The target is a DUF732 domain-containing protein from Xylanimonas cellulosilytica. Its site is a mostly helical surface where hydrophobic side chains lie among acidic and other polar ones.

Target sequence: MAVAAVLVLLTACSDDHAEFIERARASLDEGGNQNVSSMSDDDLADIGTAICLIATTEDPGLFQEAVDRAAIYHEQIGSQDDWDRLLVIAHETLCPEADPG

Starting antibody Fv: VH: EVKLEESGGGLVQPGGSLKLSCAASGFSKVIYYDSWVRQTPDKRLELVAATDWLTWRIYYPDSVKGRFTISRDRAKNTLYLQMSSLKSEDTAMYYCTRIDLRRGPFPKYWGQGTLVTVSA VL: DIVMTQSQKFMSTSVGDRVTVTCKASQNIDDYLAWYQQKPGQSPKGLIYSASNRLSGVPDRFIGSGSGTDFTLTISNVQSGDLAEYFCQQQYSLLSTFGAGTKLELK

Predicted starting complex, target first:
């Protein structure tokens, strides 16, 4: 139950992520990312959820699942600068309790 | 080929400070989990700092918390360890390690190490 | 902290033998266990992750097994190049910890 519910949350939260998605697209576009136009809202929601789980979870299994999900997008989000901007946006819109470091 | 290269070790007196560097090269555009691991003269291994480059979550064991600070320079792909209030028990070979998250919890890359000696 | 115990500091063996290095965790760590090999004058080198998965380039005579609290690294047909120190590491906690090491040496 718990693992299945977490996986659903990782993949099905695009509507709850509307502000993240809007700001992520804008930020990636402004940064010159050439893959953002081919990414769906669900892809971006998945990224936002994964970032927040990596930043906050104490469950090592959930941490690894979130890392594996984020890693799916490493070619599309290809630069550390892009990831850093997405981290800030996720912190501000999805997981304000996370410490961005 | 991938490479981690530590530097900045040396001889320092108790209470002193050192800043270690770990320069990474040859890695692709991937999400990283990096750490500093030390090996004391009795060969024991201890993680003394860790961070993930994706979320900037930082971890220290109690033995060094408040004395050691991990930081990074994104442009240089370089990780740092600022060590302060050094004690004789901090004498060790300090290794930088990196996990390439592209392929799961996988090969952990190790540098060659840099020696820190804390002696009066 | 999760304490990792390698009860044997030294193990004597001969080329061609089969040896088993043990590692015990102070609490359940599922399969979040790695093994490392360190030869004199070198940095540690990864062998096994997730208790039983060999890293690329590691010979299949290195066999990791176990889950929960009790783990083993078995080296079959020991070669002279396998005479090294072996460390386990739990990766269950974000503040990961290591065993004290087991040195494999010639009889």
């Amino acid at each position: 139950m718990a693992v299945a519910a977490v996986l659903v949350l990782l993949t099905a939260c695009s509507d709850d992520h509307a502000e993240f998605i809007e700001r992520a697209r804008a930020s990636l576009d402004e940064g010159g990312n050439q893959n953002v136009s081919s990414m769906s809202d669900d892809d971006l929601a998945d990224i936002g959820t994964a970032i927040c789980l990596i930043a906050t979870t104490e469950d090592p299994g959930l941490f690894q699942e979130a890392v594996d999900r984020a890693a799916i997008y490493h070619e599309q989000i290809g630069s550390q600068d892009d990831w850093d901007r997405l981290l800030v946006i996720a912190h501000e819109t999805l997981c304000p309790e996370a410490d961005p470091g | 080929e991938v490479k981690l290269e530590e530097s900045g070790g040396g001889l320092v007196q108790p209470g002193g400070s050192l800043k270690l560097s770990c320069a990474a090269s040859g890695f692709s555009k991937v999400i990283y989990y990096d750490s500093w691991v030390r090996q004391t003269p009795d060969k024991r291994l201890e993680l003394v700092a860790a961070t993930d480059w994706l979320t900037w979550r930082i971890y220290y064991p109690d033995s060094v918390k408040g004395r050691f600070t991990i930081s990074r320079d994104r442009a240089k792909n370089t990780l740092y360890l600022q060590m302060s209030s050094l004690k004789s028990e901090d004498t060790a070979m300090y290794y930088c390690t990196r996990i390439d998250l592209r392929r799961g919890p996988f090969p952990k890359y190790w540098g060659q190490g840099t020696l820190v000696t804390v002696s009066a | 902290d999760i304490v990792m115990t390698q009860s044997q500091k030294f193990m004597s063996t001969s080329v061609g033998d089969r040896v088993t290095v043990t590692c015990k965790a102070s609490q359940n760590i599922d399969d979040y266990l790695a093994w490392y090999q360190q030869k004199p004058g070198q940095s540690p080198k990864g062998l096994i992750y997730s208790a039983s998965n060999r890293l690329s380039g590691v010979p299949d005579r290195f066999i990791g097994s176990g889950s929960g609290t009790d783990f083993t690294l078995t080296i079959s047909n020991v070669q002279s190049g396998d005479l090294a120190e072996y460390f386990c590491q739990q990766q269950y906690s974000l503040l990961s910890t290591f065993g004290a090491g087991t040195k494999l040496e010639l009889k």

All structures and binding effects here are inferred by computation, not observed. Binder residues carry HC (heavy chain) or LC (light chain), target residues have no prefix, and numbering runs sequentially along each chain. The parent is the best design so far.

## Mutant 1

Would HC K29D + HC I58K + HC F106R + LC L94P make the binder better?

Probably, yes: the predicted gain is large, and this becomes the parent. None of the new HC residues holds a steady contact, and LC P94 lies against F63 as the leucine did. Elsewhere, HC Y59 meets F63, and hydrogen bonds form from LC Y32 to D68 and LC Q91 to Q64. The benefit may be indirect, and no single change can be credited.

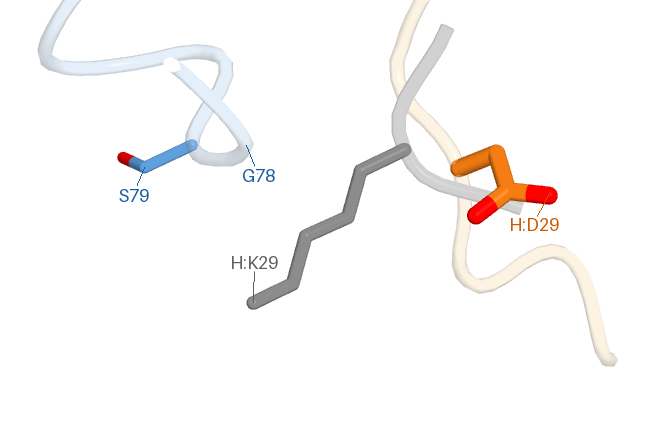
HC K29D near G78 and S79, with the old side chain gray, the new one orange and target residues blue. Here and below, any dashes link polar atoms that lie close in one sampled model; some don't hold up in repeat predictions, and the text doesn't count them.

## Mutant 2

Which direction does affinity move with HC D52I + HC W53F + HC P105K?

It is predicted to stay about level, so the parent stands. HC I52 settles against I54 and F63, where aspartate only grazed I54. HC F53 keeps W83 but loses the tryptophan's contacts with A70 and A71 and its backbone hydrogen bond to Q80. HC 105 stays unengaged. Gains and losses may cancel.

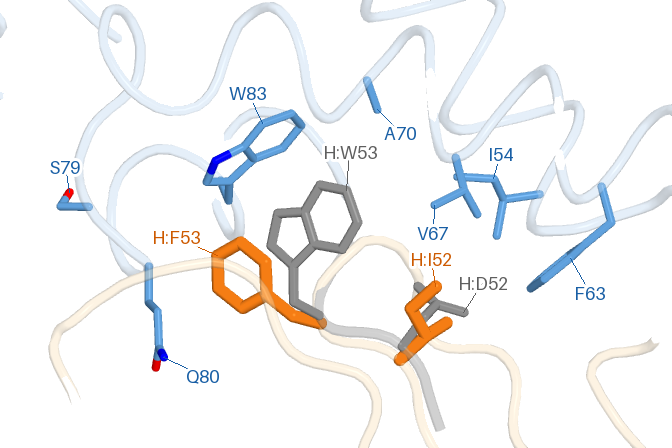
HC W53F + HC D52I among I54, F63, A70, Q80 and W83.

## Mutant 3

What does HC I31Y + HC L54F + HC R57G + LC S93N do to the interaction?

It is predicted to loosen it greatly, with no reliable binding arrangement. The parent's HC R57 forms a salt bridge with E58 and hydrogen-bonds to the target backbone, work glycine has no side chain for. Larger rings at HC 31 and HC 54 might also crowd W83.

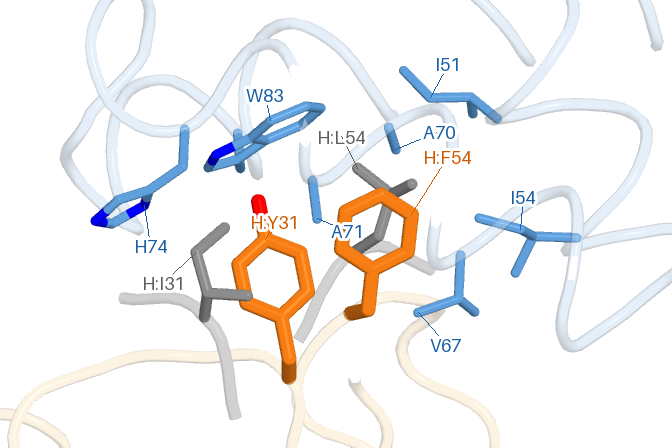
HC L54F + HC I31Y near I51, H74 and W83.

## Mutant 4

Is HC I31N + HC T55G + LC Y92F + LC P94G predicted to be the better binder?

No, far worse, and its placement is uncertain. In the parent, HC I31 touches H74 and W83, HC T55 the patch around I54, LC Y92 P60 and G61, and LC P94 F63. Removing so much nonpolar surface while adding two flexible glycines may undo the fit.

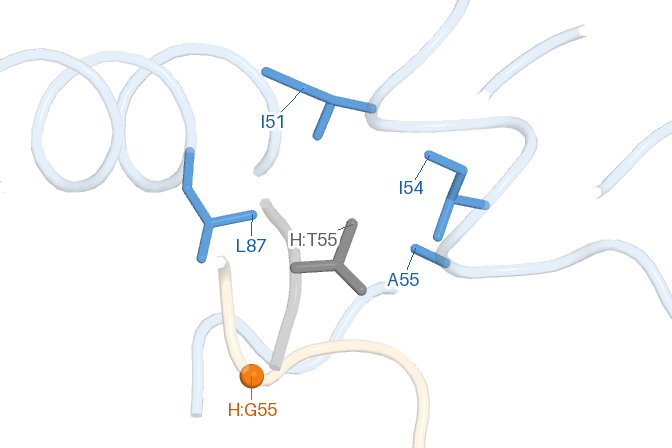
HC T55G laid onto the parent's pose, beside I51, I54, A55 and L87.

## Mutant 5

Would HC L54F + HC L101V + LC Q91S + LC Y92Q improve the binder?

Probably not; predicted binding is much weaker. HC F54 trades I51 for I54 and A70, the shorter HC V101 scarcely reaches V67, and both LC positions lose their backbone hydrogen bonds to Q64. These losses plausibly outweigh the ring's new contacts.

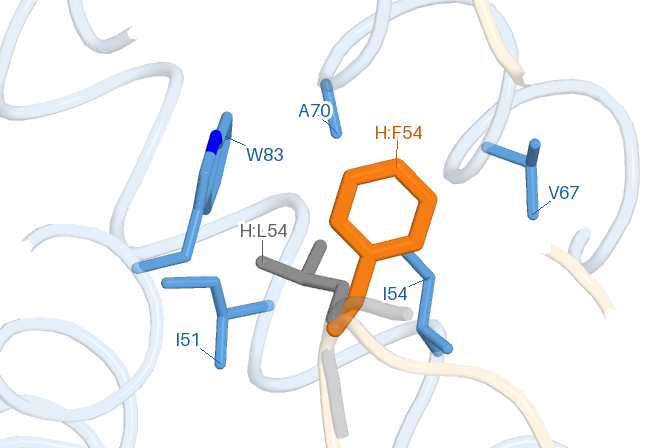
HC L54F among I51, I54, A70 and W83.

## Mutant 6

Which way does affinity go with HC V30S + HC L54D + HC T55D?

Sharply downward in the prediction, which yields no dependable complex. The parent's HC V30 touches S79 and Q80, while HC L54 and HC T55 cover hydrophobic surface around I51. Burying adjacent negative charges there is probably costly, though the changes are not separated.

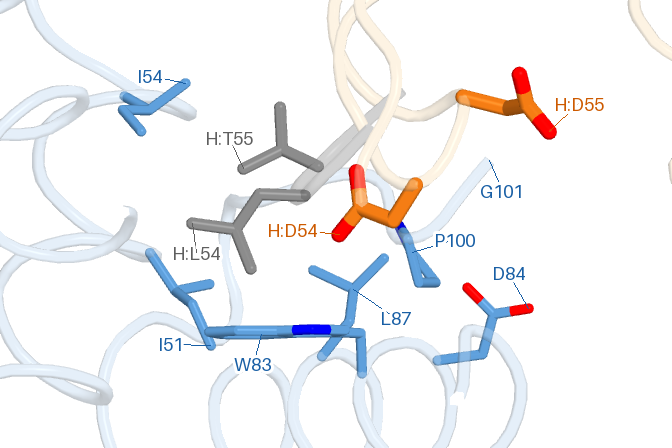
HC L54D + HC T55D laid onto the parent's pose, near I51, W83, D84 and L87.

## Mutant 7

What does HC V30S alone do to the interaction?

It is predicted to tighten it, and the change is kept. Serine gives up valine's packing against S79 and Q80, only brushing H74 and Q80. However, HC R106 now hydrogen-bonds to Q64 and pairs with acidic D68, and HC R103 reaches I72. The smaller residue may let the binder settle differently.

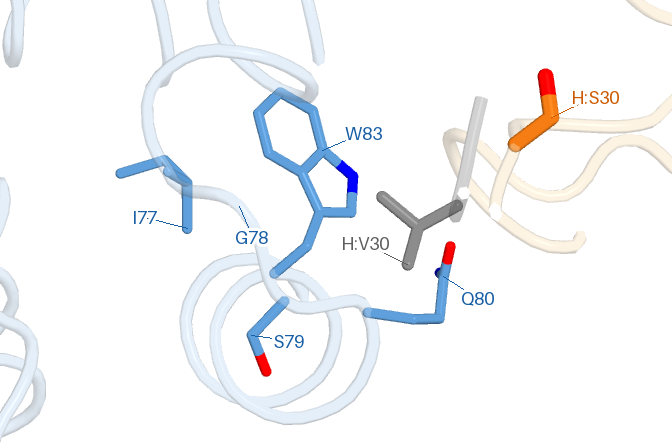
HC V30S beside S79, Q80 and W83.

## Mutant 8

Is HC Y33M + HC T55D + HC R103P predicted to bind better?

Yes, and it becomes the parent. HC M33 reaches F63, where tyrosine had no stable contact, and HC P103 rests on A71 and H74 rather than arginine's I72. HC D55 gives up threonine's contacts with I51, I54 and A55, but the binder shifts and HC W53 gains I54 and A70. The new packing may compensate, with aspartate tolerated because it stays off the hydrophobic patch.

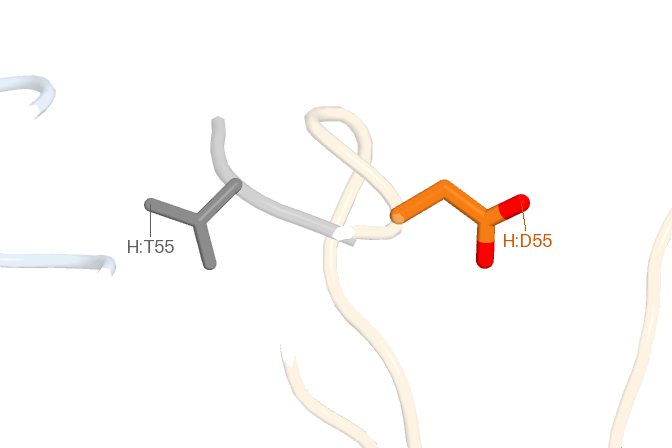
HC T55D, with the old binder laid onto the new pose and no target residue close enough to draw.

## Mutant 9

Would HC S30I + HC Y59K + LC Y92D make a better binder?

Probably not; it is computed to be far worse. HC I30 touches G78 and S79 but loses serine's hydrogen bond to W83. LC D92 keeps P60 while losing G61 and the backbone bond to Q64. A new salt bridge from HC K59 to E58 apparently cannot compensate.

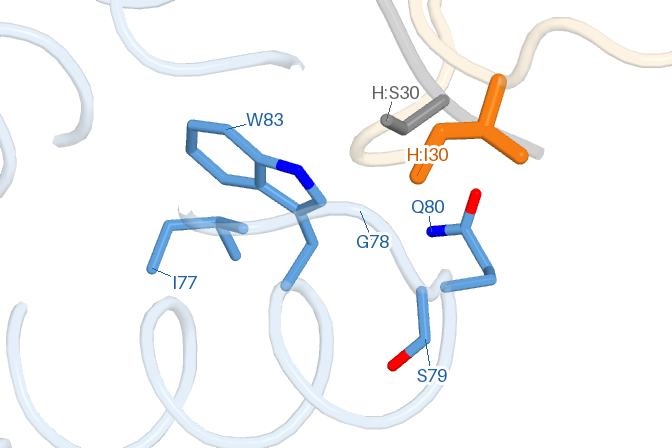
HC S30I near G78, S79 and W83.

## Mutant 10

Where does affinity move with LC P94W?

Far downward, by prediction. Tryptophan still contacts F63, but LC Y92 loses its backbone hydrogen bond to Q64. Proline's constrained ring may therefore help shape this loop, something extra bulk does not replace.

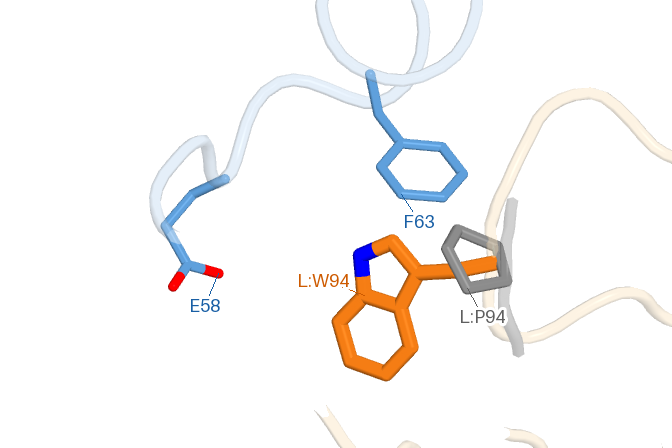
LC P94W beside E58 and F63.

## Mutant 11

How does HC S30D + HC R57E + LC Y32F + LC Y92G affect the interaction?

The modelled interaction weakens greatly, leaving no trustworthy placement. HC R57E puts a negative charge where arginine paired with E58, which likely repels it. The other changes alter residues that touched W83, Q64 and P60, so the cause may be shared.

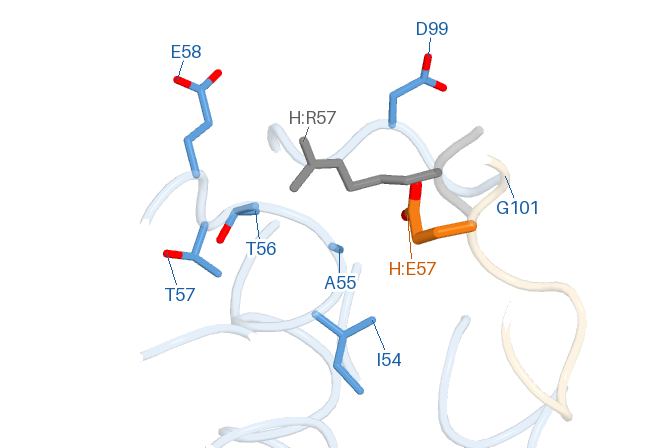
HC R57E near A55, T57 and E58.

## Mutant 12

Is HC D29N + HC D52I + HC W53Y + HC R102L expected to be the stronger binder?

No, it is predicted far weaker. The binder shifts: HC N29 moves from S79 to H74 and G78, HC I52 meets I54 and F63, and HC L102 spreads beyond H74 onto hydrophobic neighbors. HC Y53 leaves the tryptophan's seat at I54, A70 and W83 for D84 and L87, while HC I31 and HC L54 shed contacts. The original seating may matter more than the added packing.

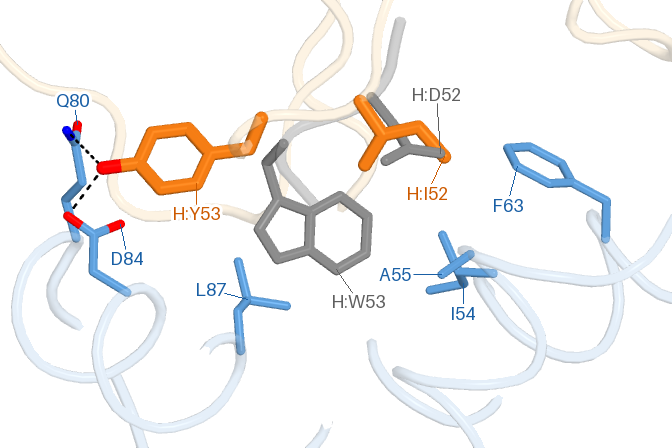
HC W53Y + HC D52I near I54, F63, D84 and L87, with the old binder laid onto the new pose.

## Mutant 13

Would LC Y32R make the binder better?

Probably not; it is predicted worse. Arginine keeps tyrosine's contact with Q64, adds a hydrogen bond there and forms a salt bridge with D68, while HC P103 loses H74. These contacts do not readily explain the decline.

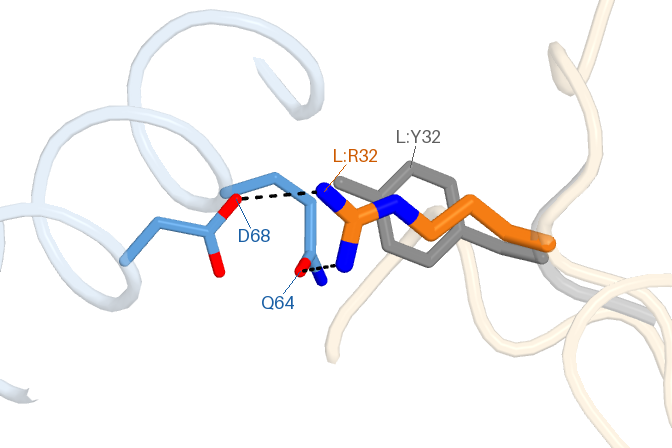
LC Y32R beside Q64 and D68.

## Mutant 14

Which direction does affinity take with HC D52G + HC R57Y + HC R106G + LC Y92R?

Steeply downward in the model, with the complex left uncertain. The parent's HC D52 hardly meets the target, but HC R57 and HC R106 pair with E58 and D68, and LC Y92 covers P60 and G61. Losing both salt bridges and that ring is a plausible cause.

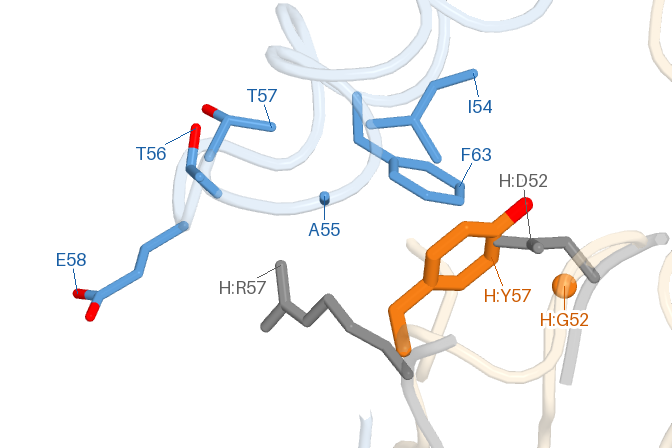
HC R57Y + HC D52G near I54, E58 and F63.

## Mutant 15

What does HC D29P + HC R106F + LC P94L do to the interaction?

It is predicted to loosen it greatly. HC P29 loses aspartate's contact with S79, HC F106 drops arginine's bonds to Q64 and D68, and LC L94 no longer holds F63. The latter two restore starting residues, which suggests, without isolating either, that arginine and proline suit those positions.

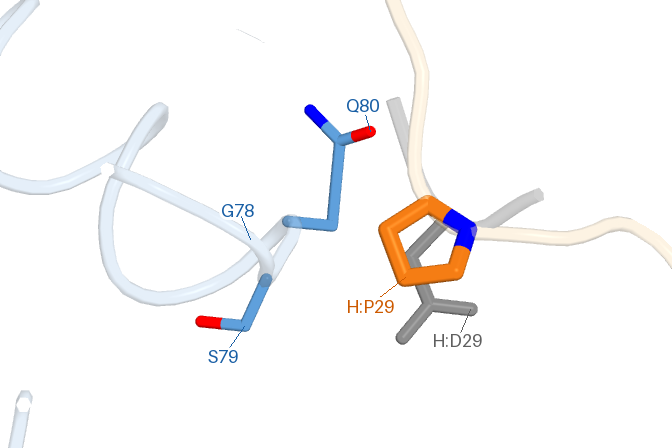
HC D29P near G78, S79 and Q80.

## The overall best

Which design comes out ahead?

Mutant 8, predicted to bind far better than the start. It carries HC K29D + HC V30S + HC Y33M + HC T55D + HC I58K + HC R103P + HC F106R + LC L94P.

Final sequence: VH: EVKLEESGGGLVQPGGSLKLSCAASGFSDSIYMDSWVRQTPDKRLELVAATDWLDWRKYYPDSVKGRFTISRDRAKNTLYLQMSSLKSEDTAMYYCTRIDLRPGPRPKYWGQGTLVTVSA VL: DIVMTQSQKFMSTSVGDRVTVTCKASQNIDDYLAWYQQKPGQSPKGLIYSASNRLSGVPDRFIGSGSGTDFTLTISNVQSGDLAEYFCQQQYSPLSTFGAGTKLELK

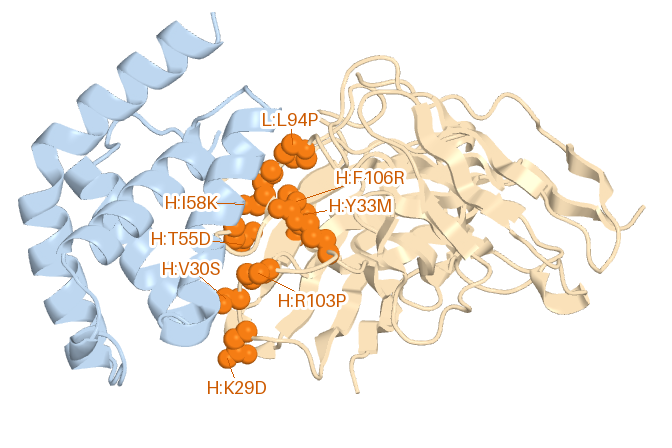
The final complex, with the target pale blue, the binder pale orange and side chains that differ from the start as orange spheres.

What does this target want from a binder?

The predictions favor a hydrophobic center, with HC I31, HC W53 and HC L54 around W83, HC W56 against L87, HC L101 on V67, and HC M33 and LC P94 at F63. Around it, they favor arginines at HC 57, HC 74 and HC 106, facing E58, D84 and D68 respectively. A small, polar serine suits HC 30, and LC Y92 covers P60 and G61 while keeping a backbone hydrogen bond to Q64.

Single changes argue against tryptophan at LC 94 and arginine at LC 32. Combined changes argue, less specifically, against an aromatic or acidic HC 54 and against replacing HC R57, HC R106 or LC Y92. Extra contacts alone do not ensure better predicted binding, especially when they displace existing ones.